# Designing a nanobody against a Flavobacterium TonB C-terminal domain

The target is a TonB C-terminal domain-containing protein from an unclassified Flavobacterium.

Target sequence: MKTKLIPFLLFITLSCANCLAQSKSCDTIYDSKEIKAHYKKGELELNKFVIKQLLPIIGQCKENSSISSLFMYLTIDSKGKIIDVRFTRAKLSETCKAELKKELLTMKGWQPAILNNQPVCSIYLLPIHCLKRQ

Starting nanobody, numbered sequentially along the chain: QVQLQESGGGLVQPGGSLRLSCAASGDTSGIILMGWYRQSPGKQRELVATIDDDDSMDHVYSVKGRFTISRENAKNAWYLQMNSLKPEDTGVYYCHAINDYLQESWGQGTQVTVSS

Computed backbone of the complex, before any changes:
Amino acid sequence: MKTKLIPFLLFITLSCANCLAQSKSCDTIYDSKEIKAHYKKGELELNKFVIKQLLPIIGQCKENSSISSLFMYLTIDSKGKIIDVRFTRAKLSETCKAELKKELLTMKGWQPAILNNQPVCSIYLLPIHCLKRQ
Amino acid sequence: QVQLQESGGGLVQPGGSLRLSCAASGDTSGIILMGWYRQSPGKQRELVATIDDDDSMDHVYSVKGRFTISRENAKNAWYLQMNSLKPEDTGVYYCHAINDYLQESWGQGTQVTVSS
């Protein structure tokens, strides 16, 4: 029994090379107020990810300053992939930023912003309020 | 509330330069992100550049190397230096701010026209 299916599978693998070229799709970042980028499972599941995956990394950041809040700017491409992360409001070491960015860049389950019925690149602002007793 | 006022727009020849200014007033101590957007005729409003309260800057690819965002803390102002202007840079430029309650503020816009 000969392997006619193997040549067909090789054609499928060759088509995947074009997927890597699409990782650079954010030449334009839009102010989309029609449908914003969002986490598909909703805010509660996003918060669970923050608590379980991000807060432990923040807790290992050895800065002497008290971190009461941290804002992260997620660049979400037209395929719902996080392709960049920026940090503001908190003095984080570069090592801490790199670890947080690494965790966020592997995240799945984001939906892109929609503008004129097309998925577009946008920025999602993710606030993190570190625990402070009120 | 934060109030934003742009200035510095105008008519310029291709290859020329302009400097846009945004002055912020009101409760400016809470601003965490400042930026510039533009809207070209028949297009949607798009990001140009941002600067945060830690002076980290970002510029979109189409303007990188030509435009520079900066800010002046003492004046509650930020600026867009635009060099090597092209006709496709024509549009209304809006300054933009986000505070630590995630409220957005927008200026009224300033016209930039790049035409020979």
């Amino acid at each position: 029994m000969k392997t006619k299916l193997i040549p067909f599978l090789l054609f499928i693998t060759l088509s995947c090379a074009n997927c890597l070229a699409q990782s650079k799709s954010c030449d334009t970042i839009y102010d989309s107020k029609e449908i914003k980028a969002h986490y598909k499972k909703g805010e509660l599941e996003l918060n669970k990810f923050v608590i379980k995956q991000l807060l432990p990394i923040i807790g290992q950041c050895k800065e002497n300053s008290s971190i009461s809040s941290l804002f992260m700017y997620l660049t979400i491409d037209s395929k719902g992939k996080i392709i960049d992360v920026r940090f503001t409001r908190a003095k984080l070491s570069e090592t801490c930023k790199a670890e947080l960015k690494k965790e966020l860049l592997t995240m799945k389950g984001w939906q892109p912003a929609i503008l004129n019925n097309q998925p577009v690149c946008s920025i999602y602002l993710l606030p993190i309020h570190c625990l402070k007793r009120q | 509330q934060v109030q934003l006022q742009e200035s510095g727009g105008g008519l310029v020849q291709p290859g020329g330069s302009l400097r846009l200014s945004c002055a912020a007033s009101g409760d400016t101590s809470g601003i965490i992100l400042m930026g510039w957007y533009r809207q070209s005729p028949g297009k949607q409003r798009e990001l140009v550049a941002t600067i945060d309260d830690d002076d980290s800057m970002d510029h979109v690819y189409s303007v990188k190397g030509r435009f520079t965002i900066s800010r002046e803390n003492a004046k509650n102002a930020w600026y867009l230096q635009m060099n090597s202007l092209k006709p496709e840079d024509t549009g209304v430029y809006y300054c933009h701010a986000i505070n630590d309650y995630l409220q957005e503020s927008w200026g009224q816009g300033t016209q930039v026209t790049v035409s020979s």

All structures and binding effects here are computed predictions, with no experimental measurements behind them.

## D52A/D58A/I98V

Q: What happens when the binder trades two CDR2 aspartates for alanine and shortens Ile98 in CDR3?

A: Predicted binding is stronger, and this mutant becomes the incumbent. Ala52 gives up a salt bridge to target Arg86 but rests against Thr88, while Val98 meets target Leu125 more fully. Asp58 lay near the target's Asp84, so removing it plausibly relieves repulsion, though the three changes share the credit.

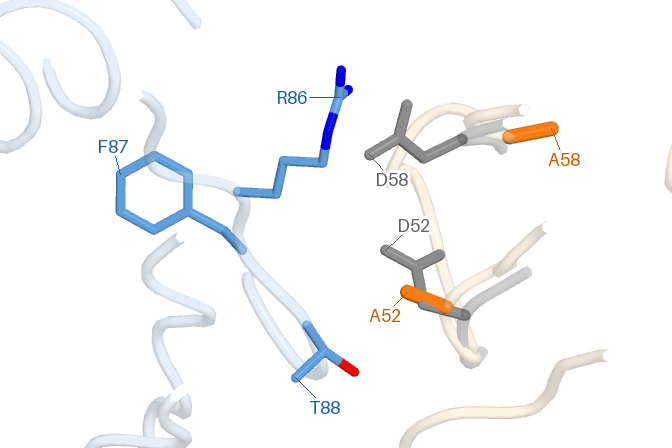
D52A and D58A near target Arg86, Phe87 and Thr88, with old side chains gray, new ones orange and target residues blue. The close-ups each come from a single predicted structure, whose polar contacts are dashed; some don't hold up in repeat predictions, and the text doesn't count them.

## I32P/D53T

Q: How does the binder fare with proline in CDR1 and threonine in CDR2?

A: Predicted binding weakens. Pro32 keeps the isoleucine's contacts with target Phe71, Thr88 and Arg89. Uncharged Thr53, however, loses the salt bridge to Arg89, and binder Ile31 loses its backbone hydrogen bond to that arginine. A looser hold on Arg89 is the likely cost.

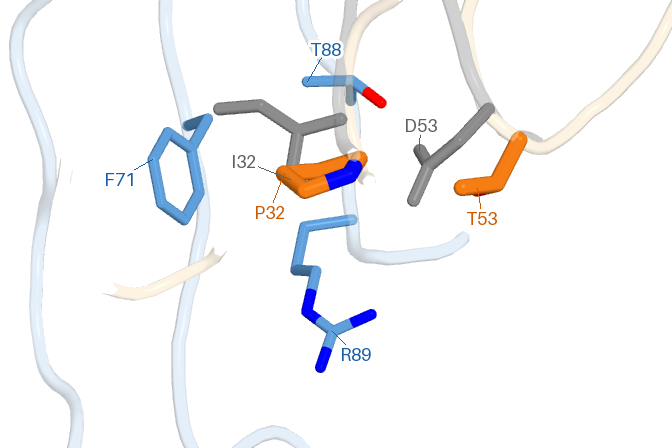
I32P and D53T beside target Phe71, Thr88 and Arg89.

## G30S/S56D

Q: What comes of a serine in CDR1 and an extra aspartate in CDR2?

A: The pair gives stronger predicted binding and is carried forward. The contacts do not explain why: Ser30 only grazes target Arg89, as glycine did, and neither residue at binder position 56 has a lasting partner in this comparison.

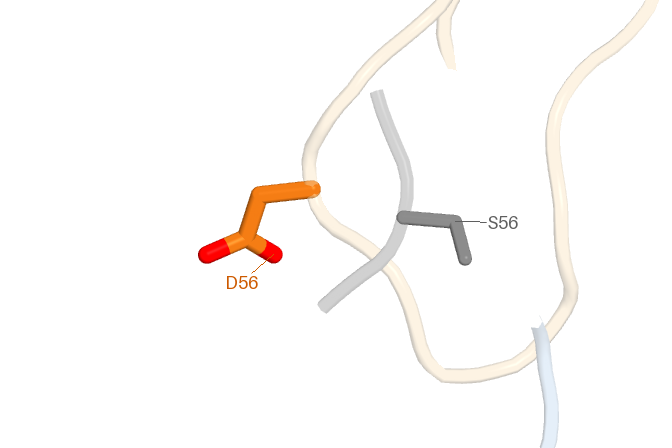
S56D, with the old binder overlaid on the new pose and no target residue near enough to draw.

## L33H/D100S

Q: Suppose CDR1 takes a histidine and CDR3 a serine?

A: Predicted binding is much weaker. His33 still lies against target Tyr73, but is more polar than leucine. Ser100 loses the aspartate's salt bridge to target Arg89 and most of its contact with Phe71. Either change could be responsible.

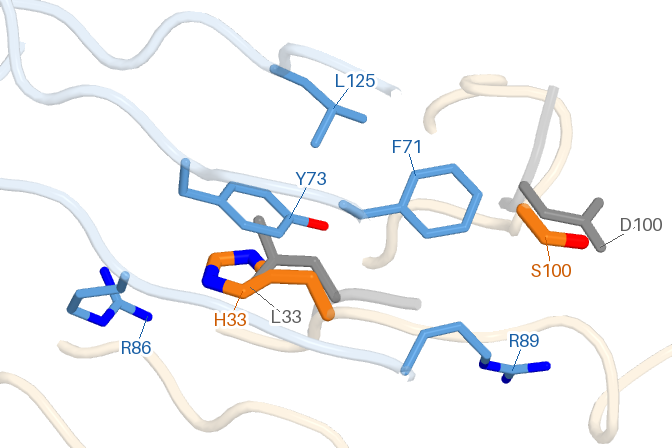
L33H and D100S with target Phe71, Tyr73 and Arg89.

## I32E/D54G/L102V

Q: What follows from one change in each CDR?

A: The mutant is predicted to bind more weakly. Glu32 gains a salt bridge to target Arg89, but binder Asp53 loses its own, and backbone hydrogen bonds to target Thr88 and Arg89 disappear. Gly54 gives up only faint contacts, while the shorter Val102 no longer reaches target Phe71. The new charge pair seems poor compensation.

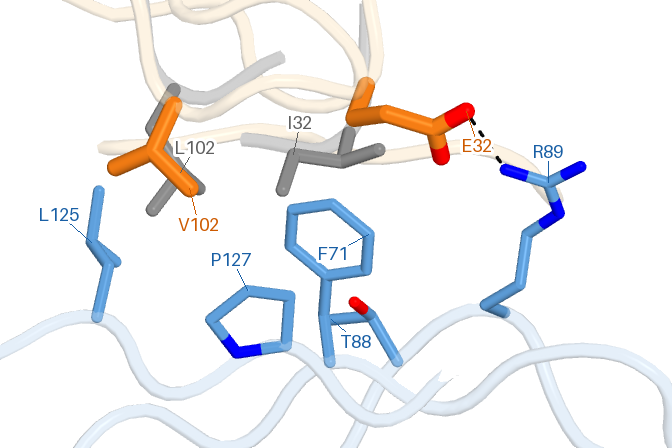
I32E and L102V among target Phe71, Arg89, Leu125 and Pro127.

## D54N/D55P

Q: What about replacing two neighboring aspartates in CDR2?

A: Weaker binding is predicted. Asp54 only brushed target Thr88, Arg89 and Ala90, and neither Asn54 nor Pro55 finds a steady partner. Contacts explain little here; less negative charge near a basic surface, or strain from proline, might matter.

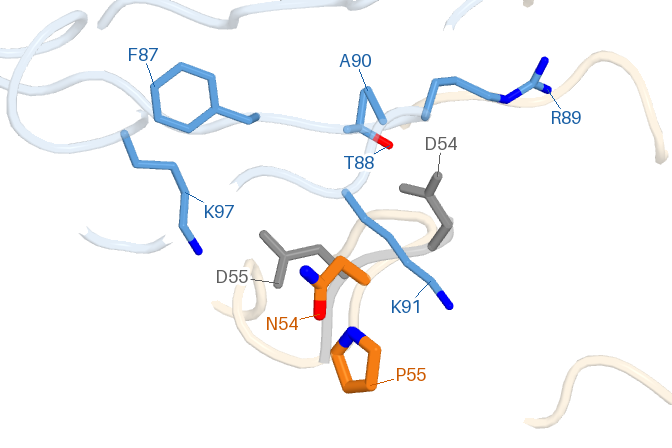
D54N and D55P near target Thr88, Arg89, Lys91 and Lys97.

## D55G/A58R/L102I

Q: How do glycine and arginine in CDR2 combine with isoleucine in CDR3?

A: Predicted binding becomes far weaker. Gly55 stays out of contact, and Ile102 keeps leucine's partners, target Phe71, Leu125 and Pro127. Arg58 forms a salt bridge with target Asp84 but presses its positive charge against Arg86, which binder His59 no longer holds. That crowding is a plausible cause.

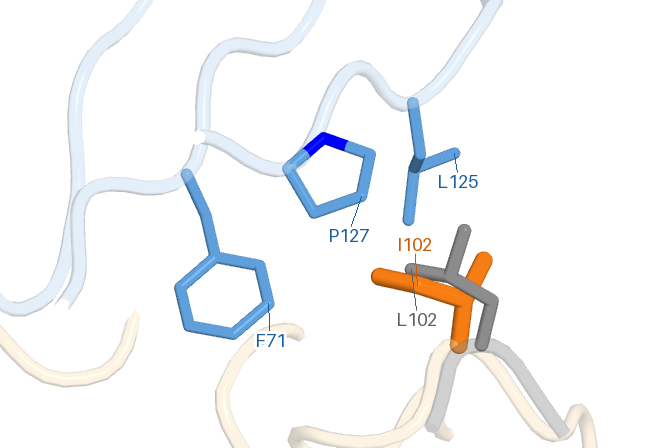
L102I against target Phe71, Leu125 and Pro127.

## I32L/L33M/D53N

Q: What do conservative swaps in CDR1 and CDR2 do?

A: Together they weaken predicted binding. Leu32 adds contact with target Tyr73 but loses the backbone hydrogen bond to Thr88, and Met33 stays against Tyr73. Asn53 has aspartate's shape without its charge, so the salt bridge to target Arg89 goes, as it did with threonine.

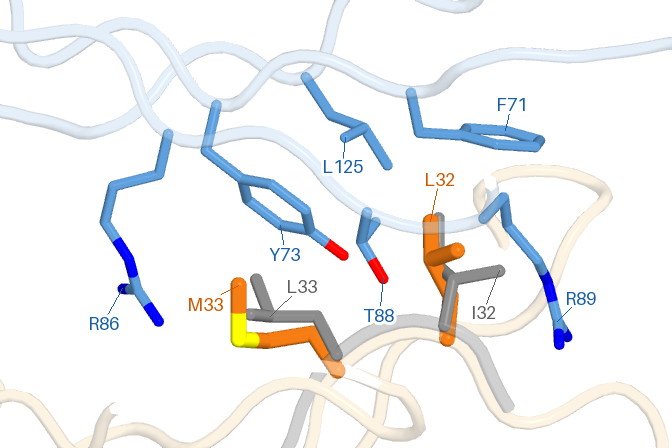
I32L and L33M beside target Phe71, Tyr73, Thr88 and Arg89.

## L33Q/D54E

Q: Where do glutamine in CDR1 and a longer acid in CDR2 leave the binder?

A: With much weaker predicted binding. Glu54 now reaches target Arg89, without a salt bridge. Gln33 still touches target Tyr73, but binder Val98 loses contact with Leu125. A polar amide may suit this hydrophobic patch less well than leucine.

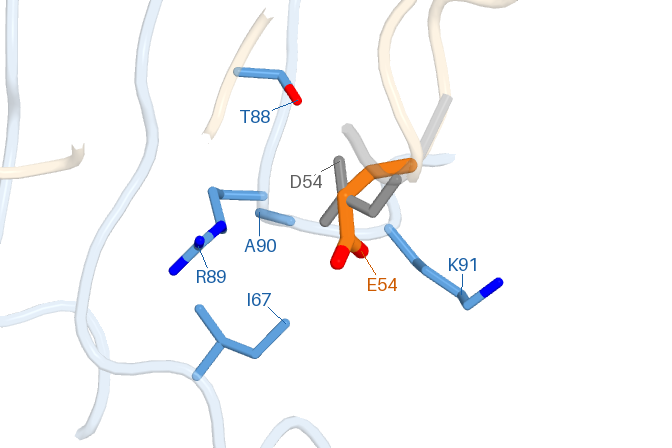
D54E near target Thr88, Arg89, Ala90 and Lys91.

## L33R/D100E

Q: What if CDR1 gains a positive charge while the CDR3 acid lengthens?

A: Predicted binding is again far weaker. Glu100 preserves the contacts with target Phe71 and Arg89. Arg33 stretches from target Tyr73 to Ile123, placing a charge on a largely nonpolar surface, and framework Arg45 of the binder loses its backbone hydrogen bond to target Asp31. Suspicion falls on Arg33.

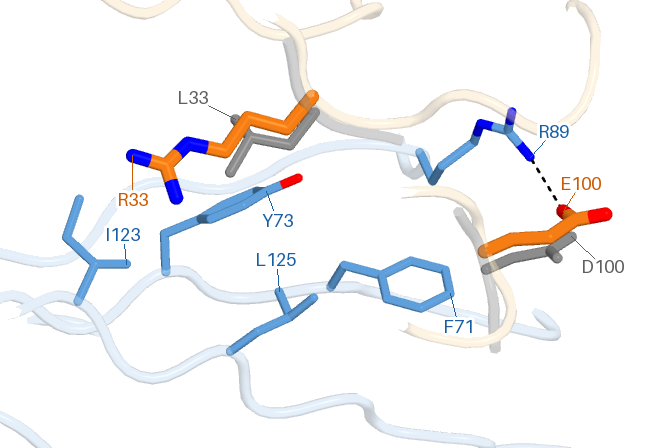
D100E and L33R with target Phe71, Tyr73, Arg89 and Ile123.

## D100E/L102M

Q: And the same glutamate paired with methionine, both in CDR3?

A: This mutant has stronger predicted binding and takes over as the incumbent. Glu100 holds target Phe71 and Arg89, while Met102 keeps Phe71 and Pro127 but leaves Leu125. In CDR2, Asp53 gains a backbone hydrogen bond to target Thr88 and Asp54 a salt bridge to Lys97, though His59 releases Arg86. The benefit may lie in this resettling, and the result further implicates Arg33 in the previous mutant.

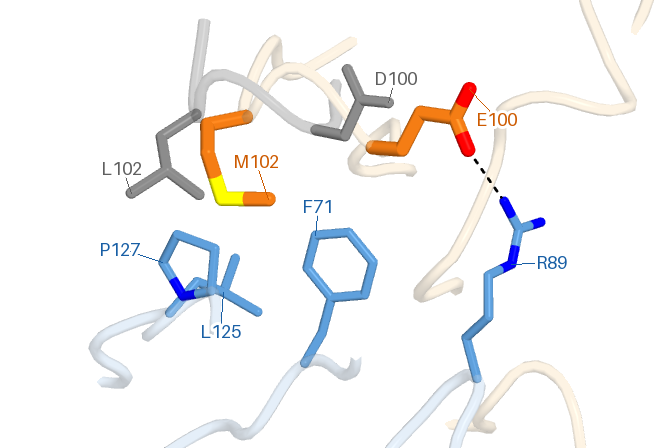
L102M and D100E beside target Phe71, Arg89, Leu125 and Pro127.

## A58R/E100D

Q: What happens with arginine in CDR2 and aspartate restored in CDR3?

A: Predicted binding is weaker by a wide margin. Asp100 retains glutamate's partners. Ala58 sat against target Leu20 and Arg86; Arg58 again pairs with Asp84 while meeting the like charge of Arg86. CDR1 also loses backbone hydrogen bonds to target Thr88 and Arg89, suggesting that the bulky arginine unsettles the fit.

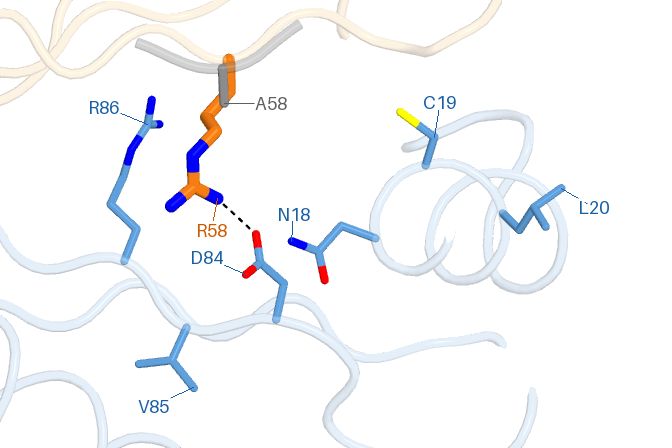
A58R among target Leu20, Asp84 and Arg86.

## L33G/A58L/E100Q

Q: How does the binder take a smaller CDR1 residue, a larger CDR2 residue and a neutral CDR3 residue?

A: The model predicts much weaker binding. Gly33 all but loses target Tyr73, Leu58 keeps target Arg86 but not Leu20, and Gln100 offers target Arg89 a hydrogen bond in place of a salt bridge. Each is a credible cost, and they cannot be separated.

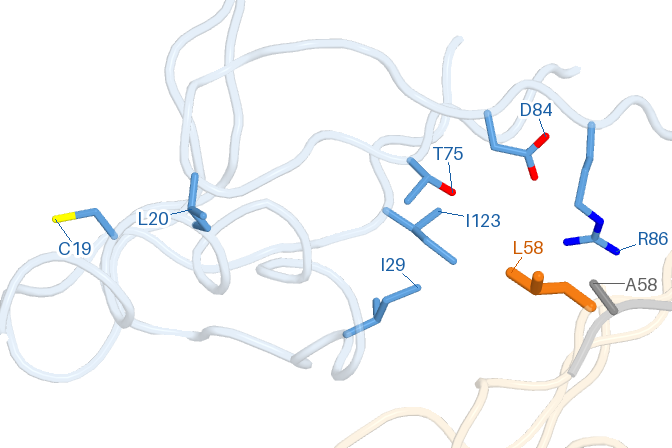
A58L near target Leu20, Asp84 and Arg86.

## D56E/M57T/A58D

Q: What results from three consecutive changes in CDR2?

A: Far weaker predicted binding. In the incumbent, Asp56 forms a salt bridge with target Arg86; Glu56 pairs with Lys97 instead. Thr57 loses only faint contacts. Asp58 takes up Arg86 but brings negative charge back beside target Asp84. With an acid and a base flanking this spot, either charge probably meets some repulsion.

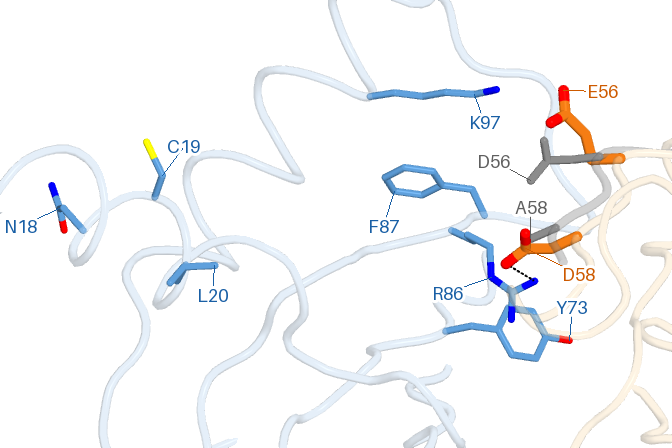
A58D and D56E with target Leu20, Arg86 and Lys97.

## S29T/H59N

Q: What do threonine in CDR1 and asparagine in CDR2 bring?

A: Predicted binding is weaker. Thr29 keeps the backbone hydrogen bond to target Arg89. His59 paired its backbone with those of target Asn18 and Leu20, whereas Asn59 hydrogen-bonds to Arg86. Losing that pairing, along with the bridge from binder Asp54 to target Lys97, may outweigh the new bonds.

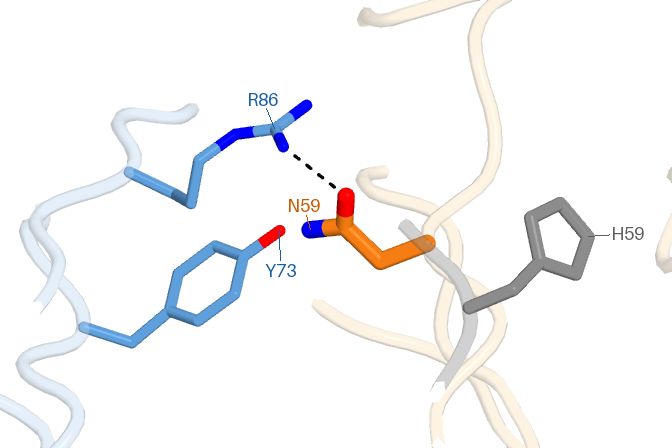
H59N beside target Tyr73 and Arg86.

## M57T/A58S/M102L

Q: How about two hydroxyl side chains in CDR2, with leucine back in CDR3?

A: Predicted binding is essentially unchanged, so the incumbent stays. Thr57 makes a backbone hydrogen bond to target Arg86, Ser58 keeps Arg86 but loses Leu20, and Leu102 regains target Leu125. Small, neutral serine appears tolerable at 58, although opposing effects could be cancelling.

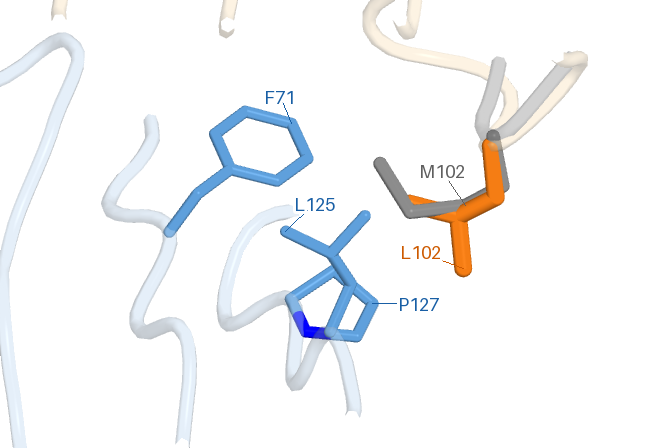
M102L against target Phe71, Leu125 and Pro127.

## S29R/E100D

Q: What is the effect of arginine in CDR1 alongside the shorter CDR3 acid?

A: Binding is predicted to be weaker. Both positions keep their bonds to target Arg89, yet the binder sits differently, parting Ala52 from target Thr88 and Asp54 from target Lys97. The cause could be either the added positive charge or the reduced reach.

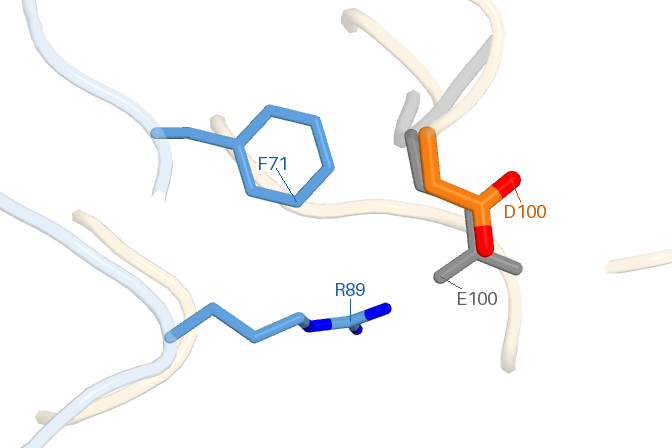
E100D beside target Phe71 and Arg89.

## T50K/D53E

Q: What if CDR2 receives both a lysine and a longer acid?

A: Predicted binding weakens. Glu53 retains aspartate's contacts with target Thr88 and Arg89. Lys50 extends from target Tyr73 to Ile123, as Arg33 did, and binder Asp54 and Asp56 lose their salt bridges to target Lys97 and Arg86. Positive charge on this nonpolar patch again looks costly, though it is not tested alone.

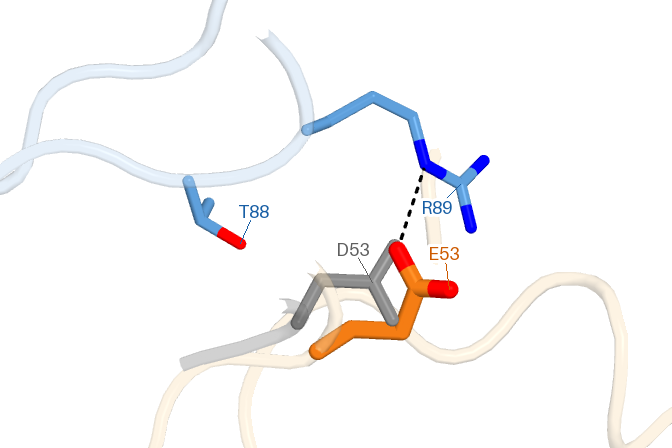
D53E beside target Thr88 and Arg89.

## What this target wants from a binder

The best design carries G30S/D52A/S56D/D58A/I98V/D100E/L102M. Its interface is modelled with confidence, and its predicted binding is much stronger than that of the starting nanobody.

Final sequence: QVQLQESGGGLVQPGGSLRLSCAASGDTSSIILMGWYRQSPGKQRELVATIADDDDMAHVYSVKGRFTISRENAKNAWYLQMNSLKPEDTGVYYCHAVNEYMQESWGQGTQVTVSS

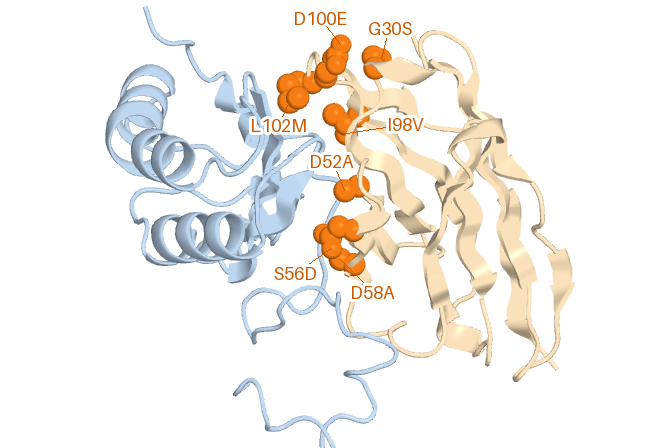
The final complex, with the target pale blue, the binder pale orange and side chains that differ from the start as orange spheres.

The predictions favor acids facing the target's basic residues: binder Asp53 and Glu100 at Arg89, Asp56 at Arg86, and Asp54 at Lys97. They also favor hydrophobic side chains over target Phe71, Tyr73, Leu125 and Pro127, supplied by binder Ile32, Leu33, Val98 and Met102, with leucine a reasonable alternative at 102. Every mutant replacing Leu33 fares worse, although each carries other changes too.

Backbone hydrogen bonds support these contacts, joining CDR1 to target Thr88 and Arg89, binder His59 to target Asn18 and Leu20, and framework Arg45 and Leu47 to target Asp31 and Ile29.

Binder position 58 does best small and neutral. The predictions argue against bulk or charge there, against positive charge beside target Tyr73, and against neutralizing the acids around Arg89. A new salt bridge is not enough when it comes with nearby repulsion or lost backbone bonds.